# Fitting a Nanobody to a DUF2380 Domain

A surface that mixes hydrophobic and polar groups poses a chemical problem: a binder must cover the former without stranding the latter away from water. The DUF2380 domain-containing protein of Methylocystis bryophila offers such a site, built from β-strands and neighboring loops.

Target sequence: MEEQLRKACQCVALILALSTVAMRADALEPISITVLDFDYSDSSGEPQDQKAIHEARLGEFAERIRAALAGSGAYRVVAAACPATPCSAKAFAPEELFVIARRAGAKLMLFGGLHKMSTLVQWGRVELIDVDENRLLDDRHLTFRGDDEQAWRRAADYVSQKLIKQAEAKEPRQ

Starting nanobody: QVQLVESGGGLVQAGGSLRLSCAASGSVRKFYISGWYRQAPGKQRELVAAILKDGVRIYADSVKGRFTLSRDNAKNTVYLQMNSLKPEDTAVYYCNVYSEREYWGQGTQVTVSS

The two are predicted to dock like this:
């Protein structure tokens, strides 16, 4: 105990060296993540058939998140090999999704869904899972106004920005 | 296993007030999104009001300033205070709640007479 205090008092230069090593260690590797397909539901009661438009936007929503995470340098996006499309939480049991994520080599799994309440307001739920520990790391609800291409892009950007900030602010899992 | 029980509907004169309640029974964890829809005969269902997880409240333009949505988390209950009622507010009102999944009430009739 006193031996550790003596060594701590002896070296200002050692403190500076430890600081630089610690900062290098924090930037070692991007975290592998698989971004699954998202689910969609619509309780608005609007009469027009919007299924094909929403399916296309949902695909673009997922791809925009994948591209943003890959471009950030904080994540390595890995593709999931699924036996069916969509590769989503509604289509597969949770146990199956974990197997798919592990097979892809992902440490993290992102999935969720969007929901239309009306043309004025939609919401989504996005869950981030630690695949190895089977642990929910983040359960994020988002809302956005409008049901057009720009509104869906802003929603994807919001999710991506939160994930990138989370990786940059939190401890690197090593 | 969650049931939503709506109450507070009825007949009221134009300009009057009603307070709708929606209480969840059973084991419900947490309301993430909750609100009210309404549907008048021959019309499409519309969102009236919603309260989001962060507490933000959204109202249809037709009810802004007249209706107030509130939530009592201890009682798992959502309230819709309806003031300055108009005949156009006549509809069946449905409670809608999102927790682990979506739940709907059976509906309560609100009738506003001239």
């Amino acid at each position: 105990m006193e031996e550790q205090l003596r060594k701590a008092c002896q070296c200002v230069a050692l403190i500076l060296a430890l600081s630089t090593v610690a900062m290098r260690a924090d930037a070692l590797e991007p975290i592998s993540i698989t971004v699954l397909d998202f689910d969609y539901s619509d309780s608005s009661g609007e009469p027009q058939d919007q299924k094909a438009i929403h399916e296309a936007r949902l695909g673009e929503f997922a791809e925009r998140i994948r591209a943003a995470l890959a471009g950030s340098g904080a994540y390595r996006v890995v593709a999931a090999a699924c036996p069916a499309t969509p590769c989503s939480a509604k289509a597969f049991a949770p146990e199956e999704l974990f197997v798919i994520a592990r097979r892809a080599g992902a440490k993290l799994m992102l999935f969720g869904g969007l929901h239309k309440m009306s043309t004025l307001v939609q919401w989504g739920r996005v869950e981030l899972i630690d695949v190895d520990e089977n642990r929910l790391l983040d359960d994020r609800h988002l809302t956005f106004r409008g049901d057009d291409e720009q509104a869906w892009r802003r929603a994807a950007d919001y999710v991506s920005q939160k994930l990138i900030k989370q990786a940059e602010a939190k401890e690197p899992r090593q | 296993q969650v049931q939503l029980v709506e109450s507070g509907g009825g007949l009221v004169q134009a300009g009057g007030s009603l307070r709708l309640s929606c209480a969840a029974s059973g084991s419900v964890r947490k309301f993430y999104i909750s609100g009210w829809y309404r549907q008048a005969p021959g019309k499409q269902r519309e969102l009236v009001a919603a309260i989001l997880k962060d507490g933000v409240r959204i109202y249809a333009d037709s009810v802004k300033g007249r209706f107030t949505l509130s939530r009592d988390n201890a009682k798992n209950t959502v309230y819709l205070q309806m003031n300055s009622l108009k005949p156009e507010d006549t509809a069946v009102y449905y409670c809608n709640v999102y927790s682990e999944r979506e739940y709907w009430g059976q509906g309560t009739q609100v009738t506003v007479s001239s």

All structures and effects described here are computed predictions, untested by experiment. Residues are numbered sequentially along each chain, not by an antibody scheme. Each mutant alters the working design, the best nanobody so far, and is compared with it.

## 1. Leu52→Tyr

Leu52, in CDR2, rests against target Thr143. At first pass, tyrosine is predicted to hurt binding badly. The mutant has no reliable binding geometry, perhaps because a broad, rigid ring fits poorly here.

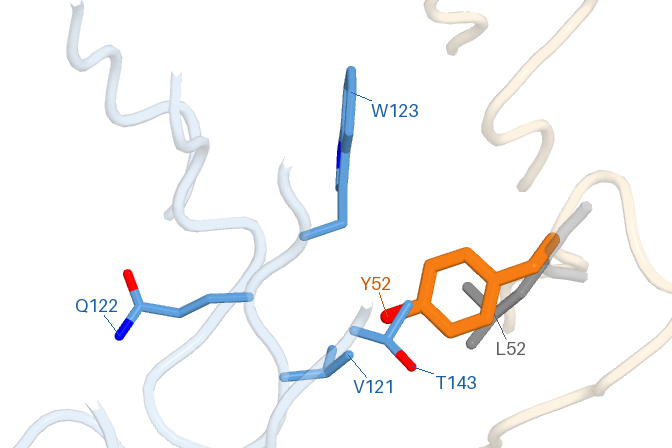
Leu52→Tyr laid onto the earlier pose, with the old side chain gray, the new one orange, and target Val121, Gln122, Trp123 and Thr143 blue. Dashes in these pictures mark polar contacts in a single prediction; the text follows the consensus of the predictions, so the two can differ.

## 2. Glu102→Leu

Glu102, in CDR3, grazes target His115. Against the working design, the leucine mutant is expected to bind far more weakly. Its placement is uncertain, but the nearby target Ser43 and His115 plausibly need a polar partner.

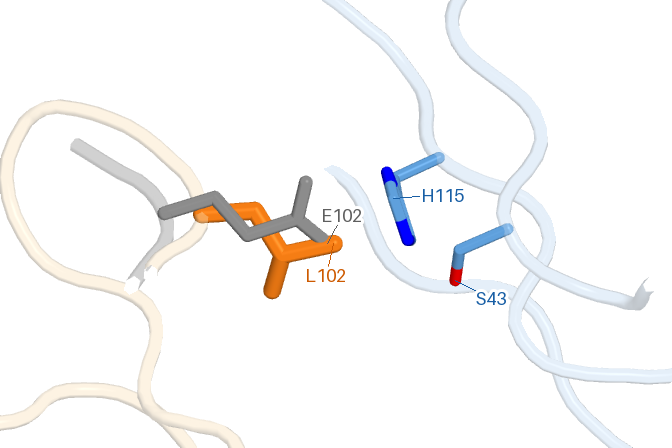
Glu102→Leu laid onto the earlier pose, beside target Ser43 and His115.

## 3. Ala50→Asp

Ala50, in CDR2, lightly touches target Met117. When aspartate is evaluated for binding, the prediction is strongly unfavorable. No dependable pose emerges; burying a charge beside methionine is probably costly.

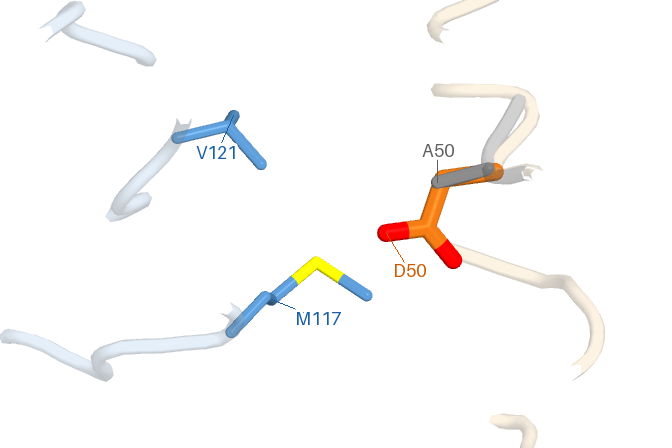
Ala50→Asp laid onto the earlier pose, beside target Met117 and Val121.

## 4. Tyr32→Asn

Tyr32, in CDR1, lies against target His141. Predicted affinity after the mutation stands below that of the working design. The new contacts are unresolved, though a short amide presumably covers histidine less well than a ring.

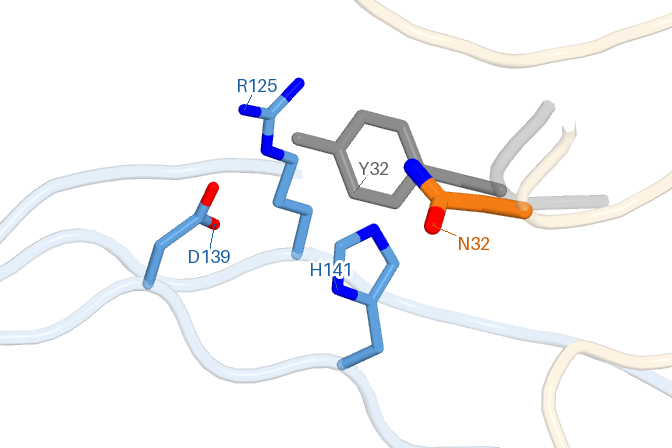
Tyr32→Asn near target Arg125, Asp139 and His141.

## 5. Tyr32→Lys

Lysine now replaces the same ring beside target His141. In the model, this seems to hurt binding severely. The complex is poorly defined, and positive charge near target Arg125 may compound the loss of the ring.

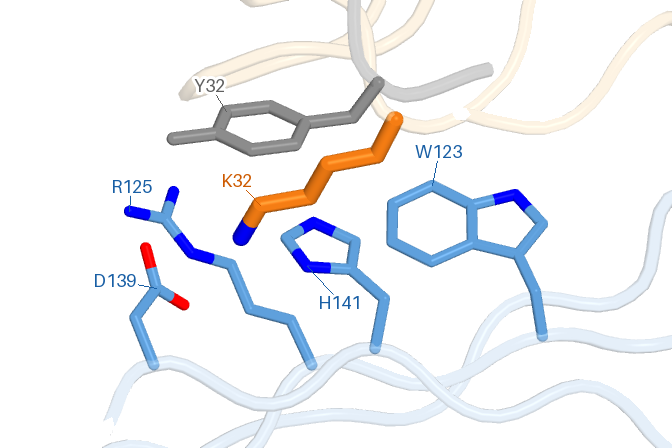
Tyr32→Lys laid onto the earlier pose, near target Trp123, Arg125, Asp139 and His141.

## 6. Tyr98→Met

Tyr98, in CDR3, leans on target Trp123. Compared with the working design, the methionine mutant is predicted to bind more weakly. It cannot be placed reliably; a flexible chain may substitute poorly for an aromatic face.

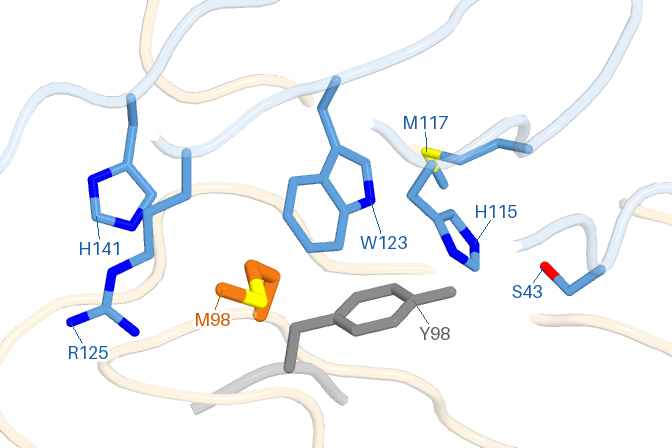
Tyr98→Met near target His115, Met117 and Trp123.

## 7. Tyr32→Leu

This mutation puts a branched hydrocarbon where tyrosine meets target His141. The computed verdict on binding is unfavorable. No clear pose results, but the three replacements together suggest that neither polarity nor hydrophobicity alone can stand in for tyrosine.

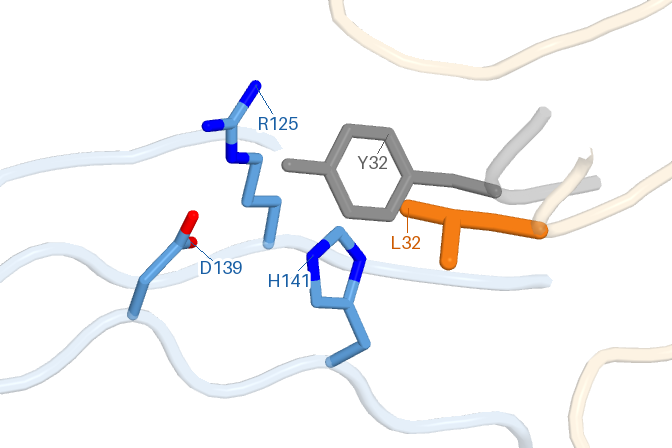
Tyr32→Leu near target Arg125, Asp139 and His141.

## 8. Leu52→Gln

Glutamine replaces the leucine touching target Thr143. Modelled affinity stands about level with that of the working design, which keeps leucine.

Gln52 preserves the contact and hydrogen-bonds to the threonine. Binder Tyr32 also reaches target Trp123, and binder Glu102 hydrogen-bonds to target Ser43. The cost of shedding water may offset these gains.

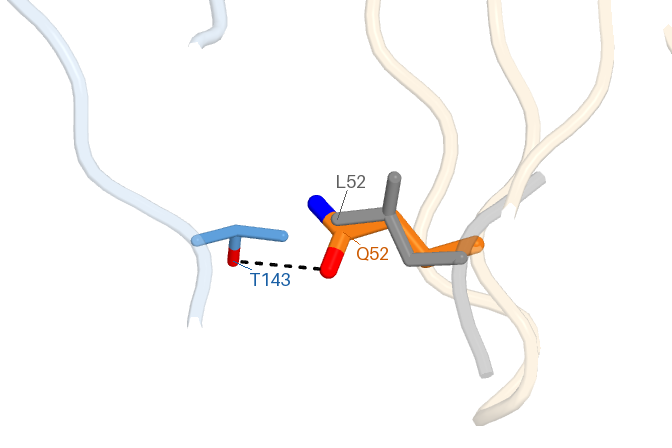
Leu52→Gln beside target Thr143.

## 9. Ile58→Ala

Ile58, in CDR2, brushes target Val121 and Arg145. Trimming it to alanine seems to hurt predicted binding greatly. The pose becomes uncertain. Such light contacts do not explain the loss, although isoleucine may also brace the nanobody's own surface.

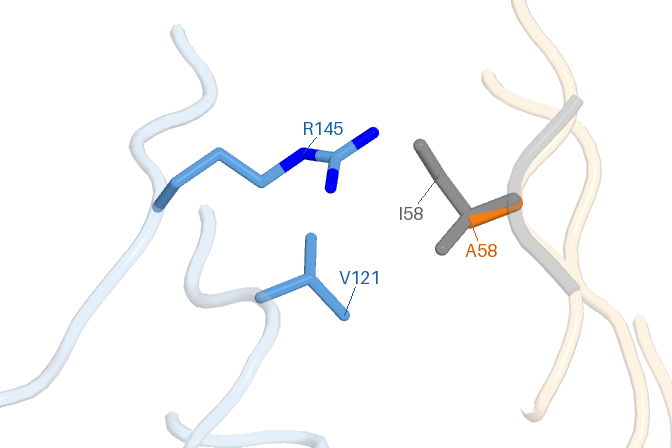
Ile58→Ala laid onto the earlier pose, near target Val121 and Arg145.

## 10. Ser99→Glu

Ser99, in CDR3, has no consistent target partner. The mutant and the working design are expected to bind about equally, so serine stays.

Glu99 only skims target Arg125, probably too loosely for charge pairing to matter. Binder Glu102 and Trp104 gain contacts with target Ser43, without evident benefit.

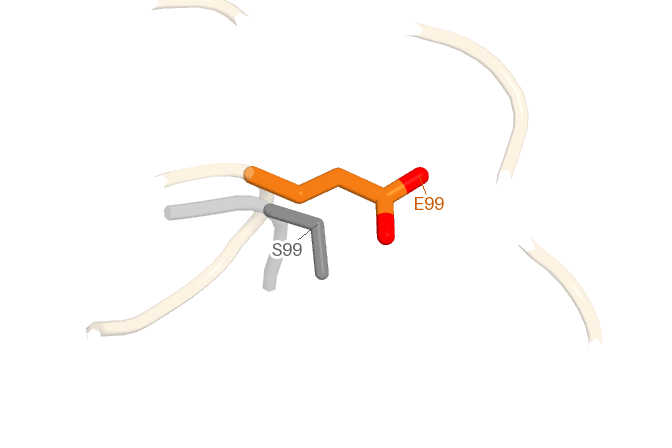
Ser99→Glu, with no target residue close enough to draw.

## 11. Tyr98→Thr

Threonine replaces the ring adjoining target Trp123. Its effect on binding is predicted to be unfavorable. The geometry is unsettled, but as with methionine, lost aromatic surface is a likely cause.

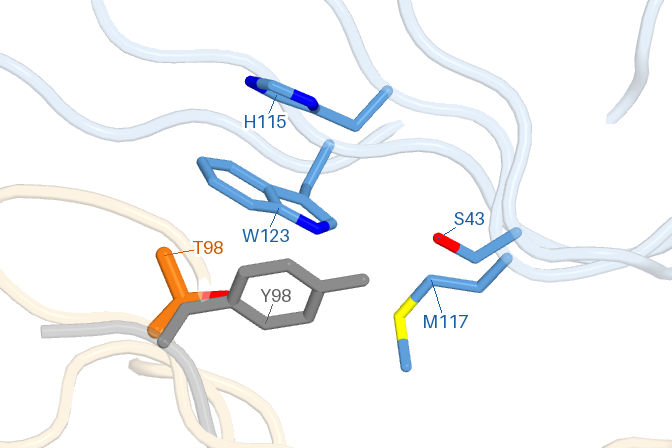
Tyr98→Thr near target Ser43, His115, Met117 and Trp123.

## 12. Ala50→Tyr

A phenol ring enlarges the side chain that just reaches target Met117. Computed affinity falls far below that of the working design. No trustworthy pose remains. Taken with aspartate, this suggests room for only a small residue.

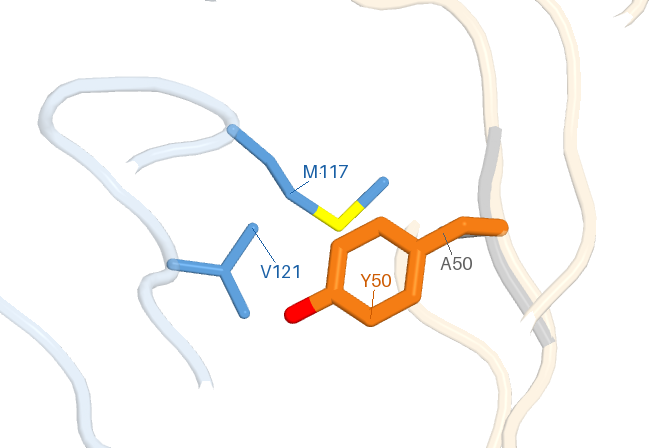
Ala50→Tyr laid onto the earlier pose, beside target Met117 and Val121.

## 13. Glu100→Tyr

Glu100, in CDR3, makes glancing contact with target Arg125. Tyrosine appears to help binding in the model, and this mutant becomes the working design.

The nanobody shifts, and Tyr100 hydrogen-bonds to target Glu127. Binder Tyr32 now lies against target Trp123 and Arg125, hydrogen-bonding to the latter. A neutral hydrogen-bond donor probably suits the target's carboxylate better than another negative charge does.

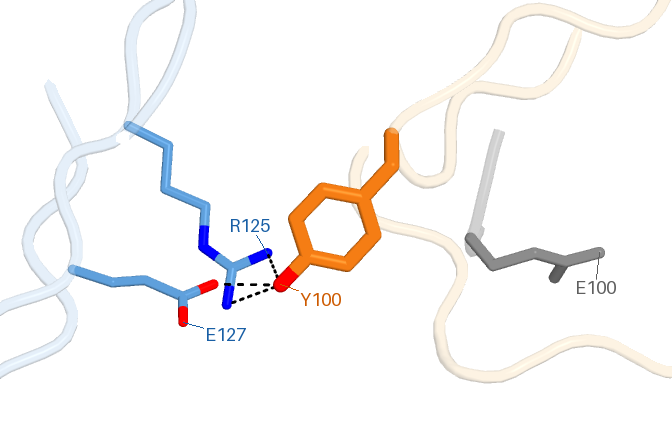
Glu100→Tyr near target Arg125 and Glu127, with the old binder laid onto the new pose.

## 14. Tyr98→Trp

In the shifted pose, binder Tyr98 contacts target His115 and Trp123. Set against the new working design, the tryptophan mutant is predicted to bind much more weakly. Its contacts cannot be assigned with confidence; the larger ring may not fit this particular arrangement of the interface.

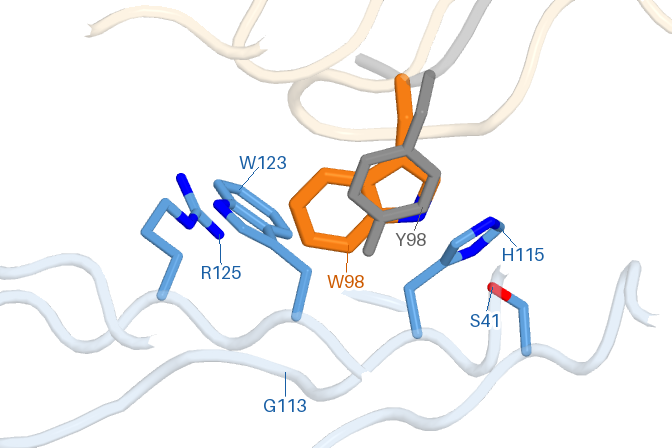
Tyr98→Trp near target Ser41, Gly113, His115 and Trp123.

## 15. Leu52→Arg

Binder Leu52 now sits against target Trp123. Evaluated for binding, arginine receives a strongly favorable prediction and is carried forward.

Arg52 keeps that contact, reaches target His141, and hydrogen-bonds to target Thr143 and the Leu142 backbone. Its long stem and polar tip apparently serve both the ring and the strand.

Binder Tyr32 trades its contact with target Trp123 and its hydrogen bond to Arg125 for packing and a backbone hydrogen bond at target Gly124. Binder Ala50 meets target Trp123, while binder Tyr37 loses its hydrogen bond to target Ser43.

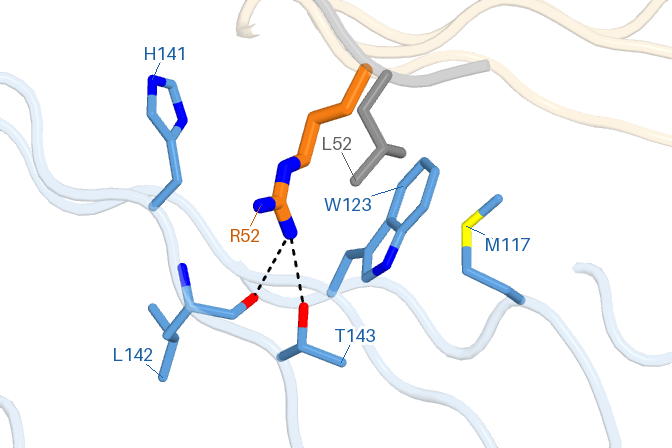
Leu52→Arg near target Trp123, His141, Leu142 and Thr143.

## 16. Phe31→Ile

Phe31, in CDR1, makes no lasting target contact. Expected affinity with isoleucine stands far below that of the working design.

Ile31 also lacks a steady partner. Binder Lys30 forms a salt bridge with target Glu127, binder Tyr32 leaves target Gly124 for Trp123 and Glu127, and binder Ile33 loses target His115. Phenylalanine may therefore act indirectly, by shaping CDR1.

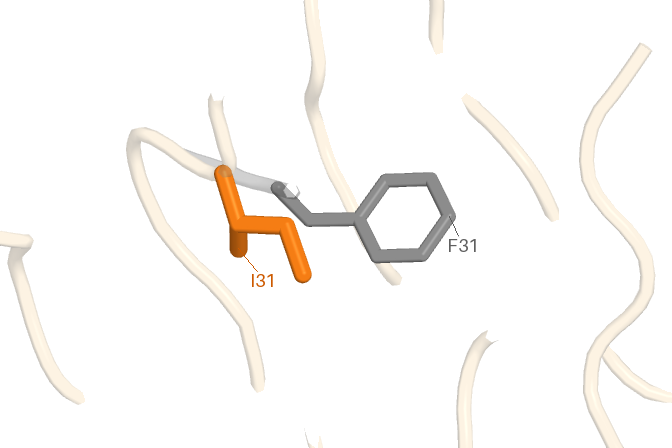
Phe31→Ile, with no target residue close enough to draw.

## 17. Tyr98→Trp

With Arg52 in place, binder Tyr98 rests against target Ser41 and His115. Relative to the working design, the tryptophan mutant is predicted to bind more tightly, and it is adopted.

Trp98 hydrogen-bonds to target Ser41 and covers Gly113 and His115. Binder Tyr100 gains target Lys90 and Gly113, while binder Tyr32 loses its packing against target Gly124. Only Arg52 distinguishes this mutant from mutant 14, so arginine probably reseats the interface enough for the indole to lie over glycine.

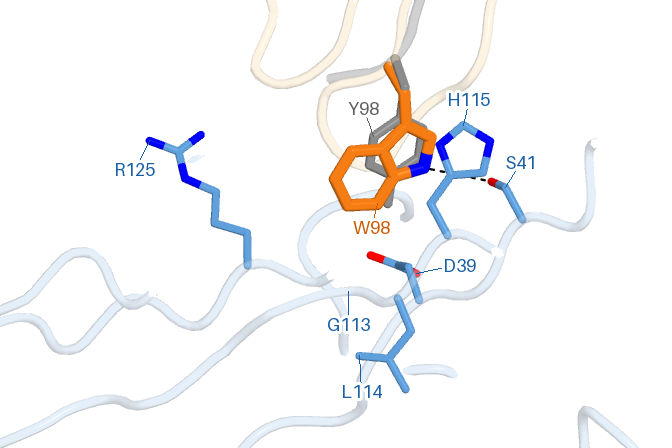
Tyr98→Trp near target Asp39, Ser41, Gly113 and His115.

## 18. Ile51→Gly

Ile51, in CDR2, scarcely reaches target Trp123. Predicted affinity with glycine is roughly level with that of the working design, so isoleucine stays.

The faint contact persists, and binder Arg45 meets target Gly45. The isoleucine side chain apparently adds little to the interface.

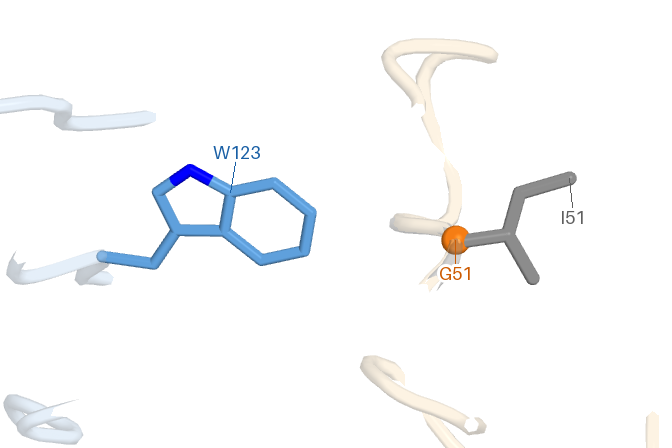
Ile51→Gly near target Trp123.

## What the target asks of a binder

The best design combines Glu100→Tyr, Leu52→Arg and Tyr98→Trp. It is predicted to bind far better than the starting nanobody, through a confidently modelled interface.

Final sequence: QVQLVESGGGLVQAGGSLRLSCAASGSVRKFYISGWYRQAPGKQRELVAAIRKDGVRIYADSVKGRFTLSRDNAKNTVYLQMNSLKPEDTAVYYCNVWSYREYWGQGTQVTVSS

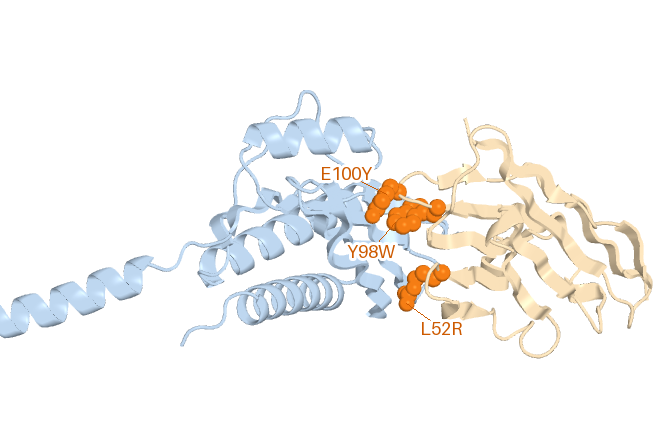
The final complex, with the target pale blue, the binder pale orange, and side chains that differ from the start as orange spheres.

The predictions favor side chains that both cover surface and form hydrogen bonds. Binder Tyr32 lies against target Arg125 and His141 and bonds to the Gly124 backbone. Binder Arg52 spans from target Trp123 to Leu142 and Thr143. Binder Tyr100 covers target Ala89, Lys90 and Phe111 through Gly113 while bonding to Glu127. Binder position 98 prefers an aromatic ring near target His115, with tryptophan favored only once Arg52 is present.

Around these, the binder's nonpolar Ile33, Leu47, Ala50 and Ile58 enclose the patch formed by target Met117 and Trp123, while its polar Glu102 hydrogen-bonds to target Ser43 and His115.

In the backgrounds examined, the predictions disfavor removing the binder's rings at 31, 32 or 98, adding bulk or charge at 50, placing tyrosine at 52, shortening Ile58 to alanine, or putting leucine at 102. Even a residue with little target contact can matter, and a mutation disfavored in one setting may deserve another look after the interface changes.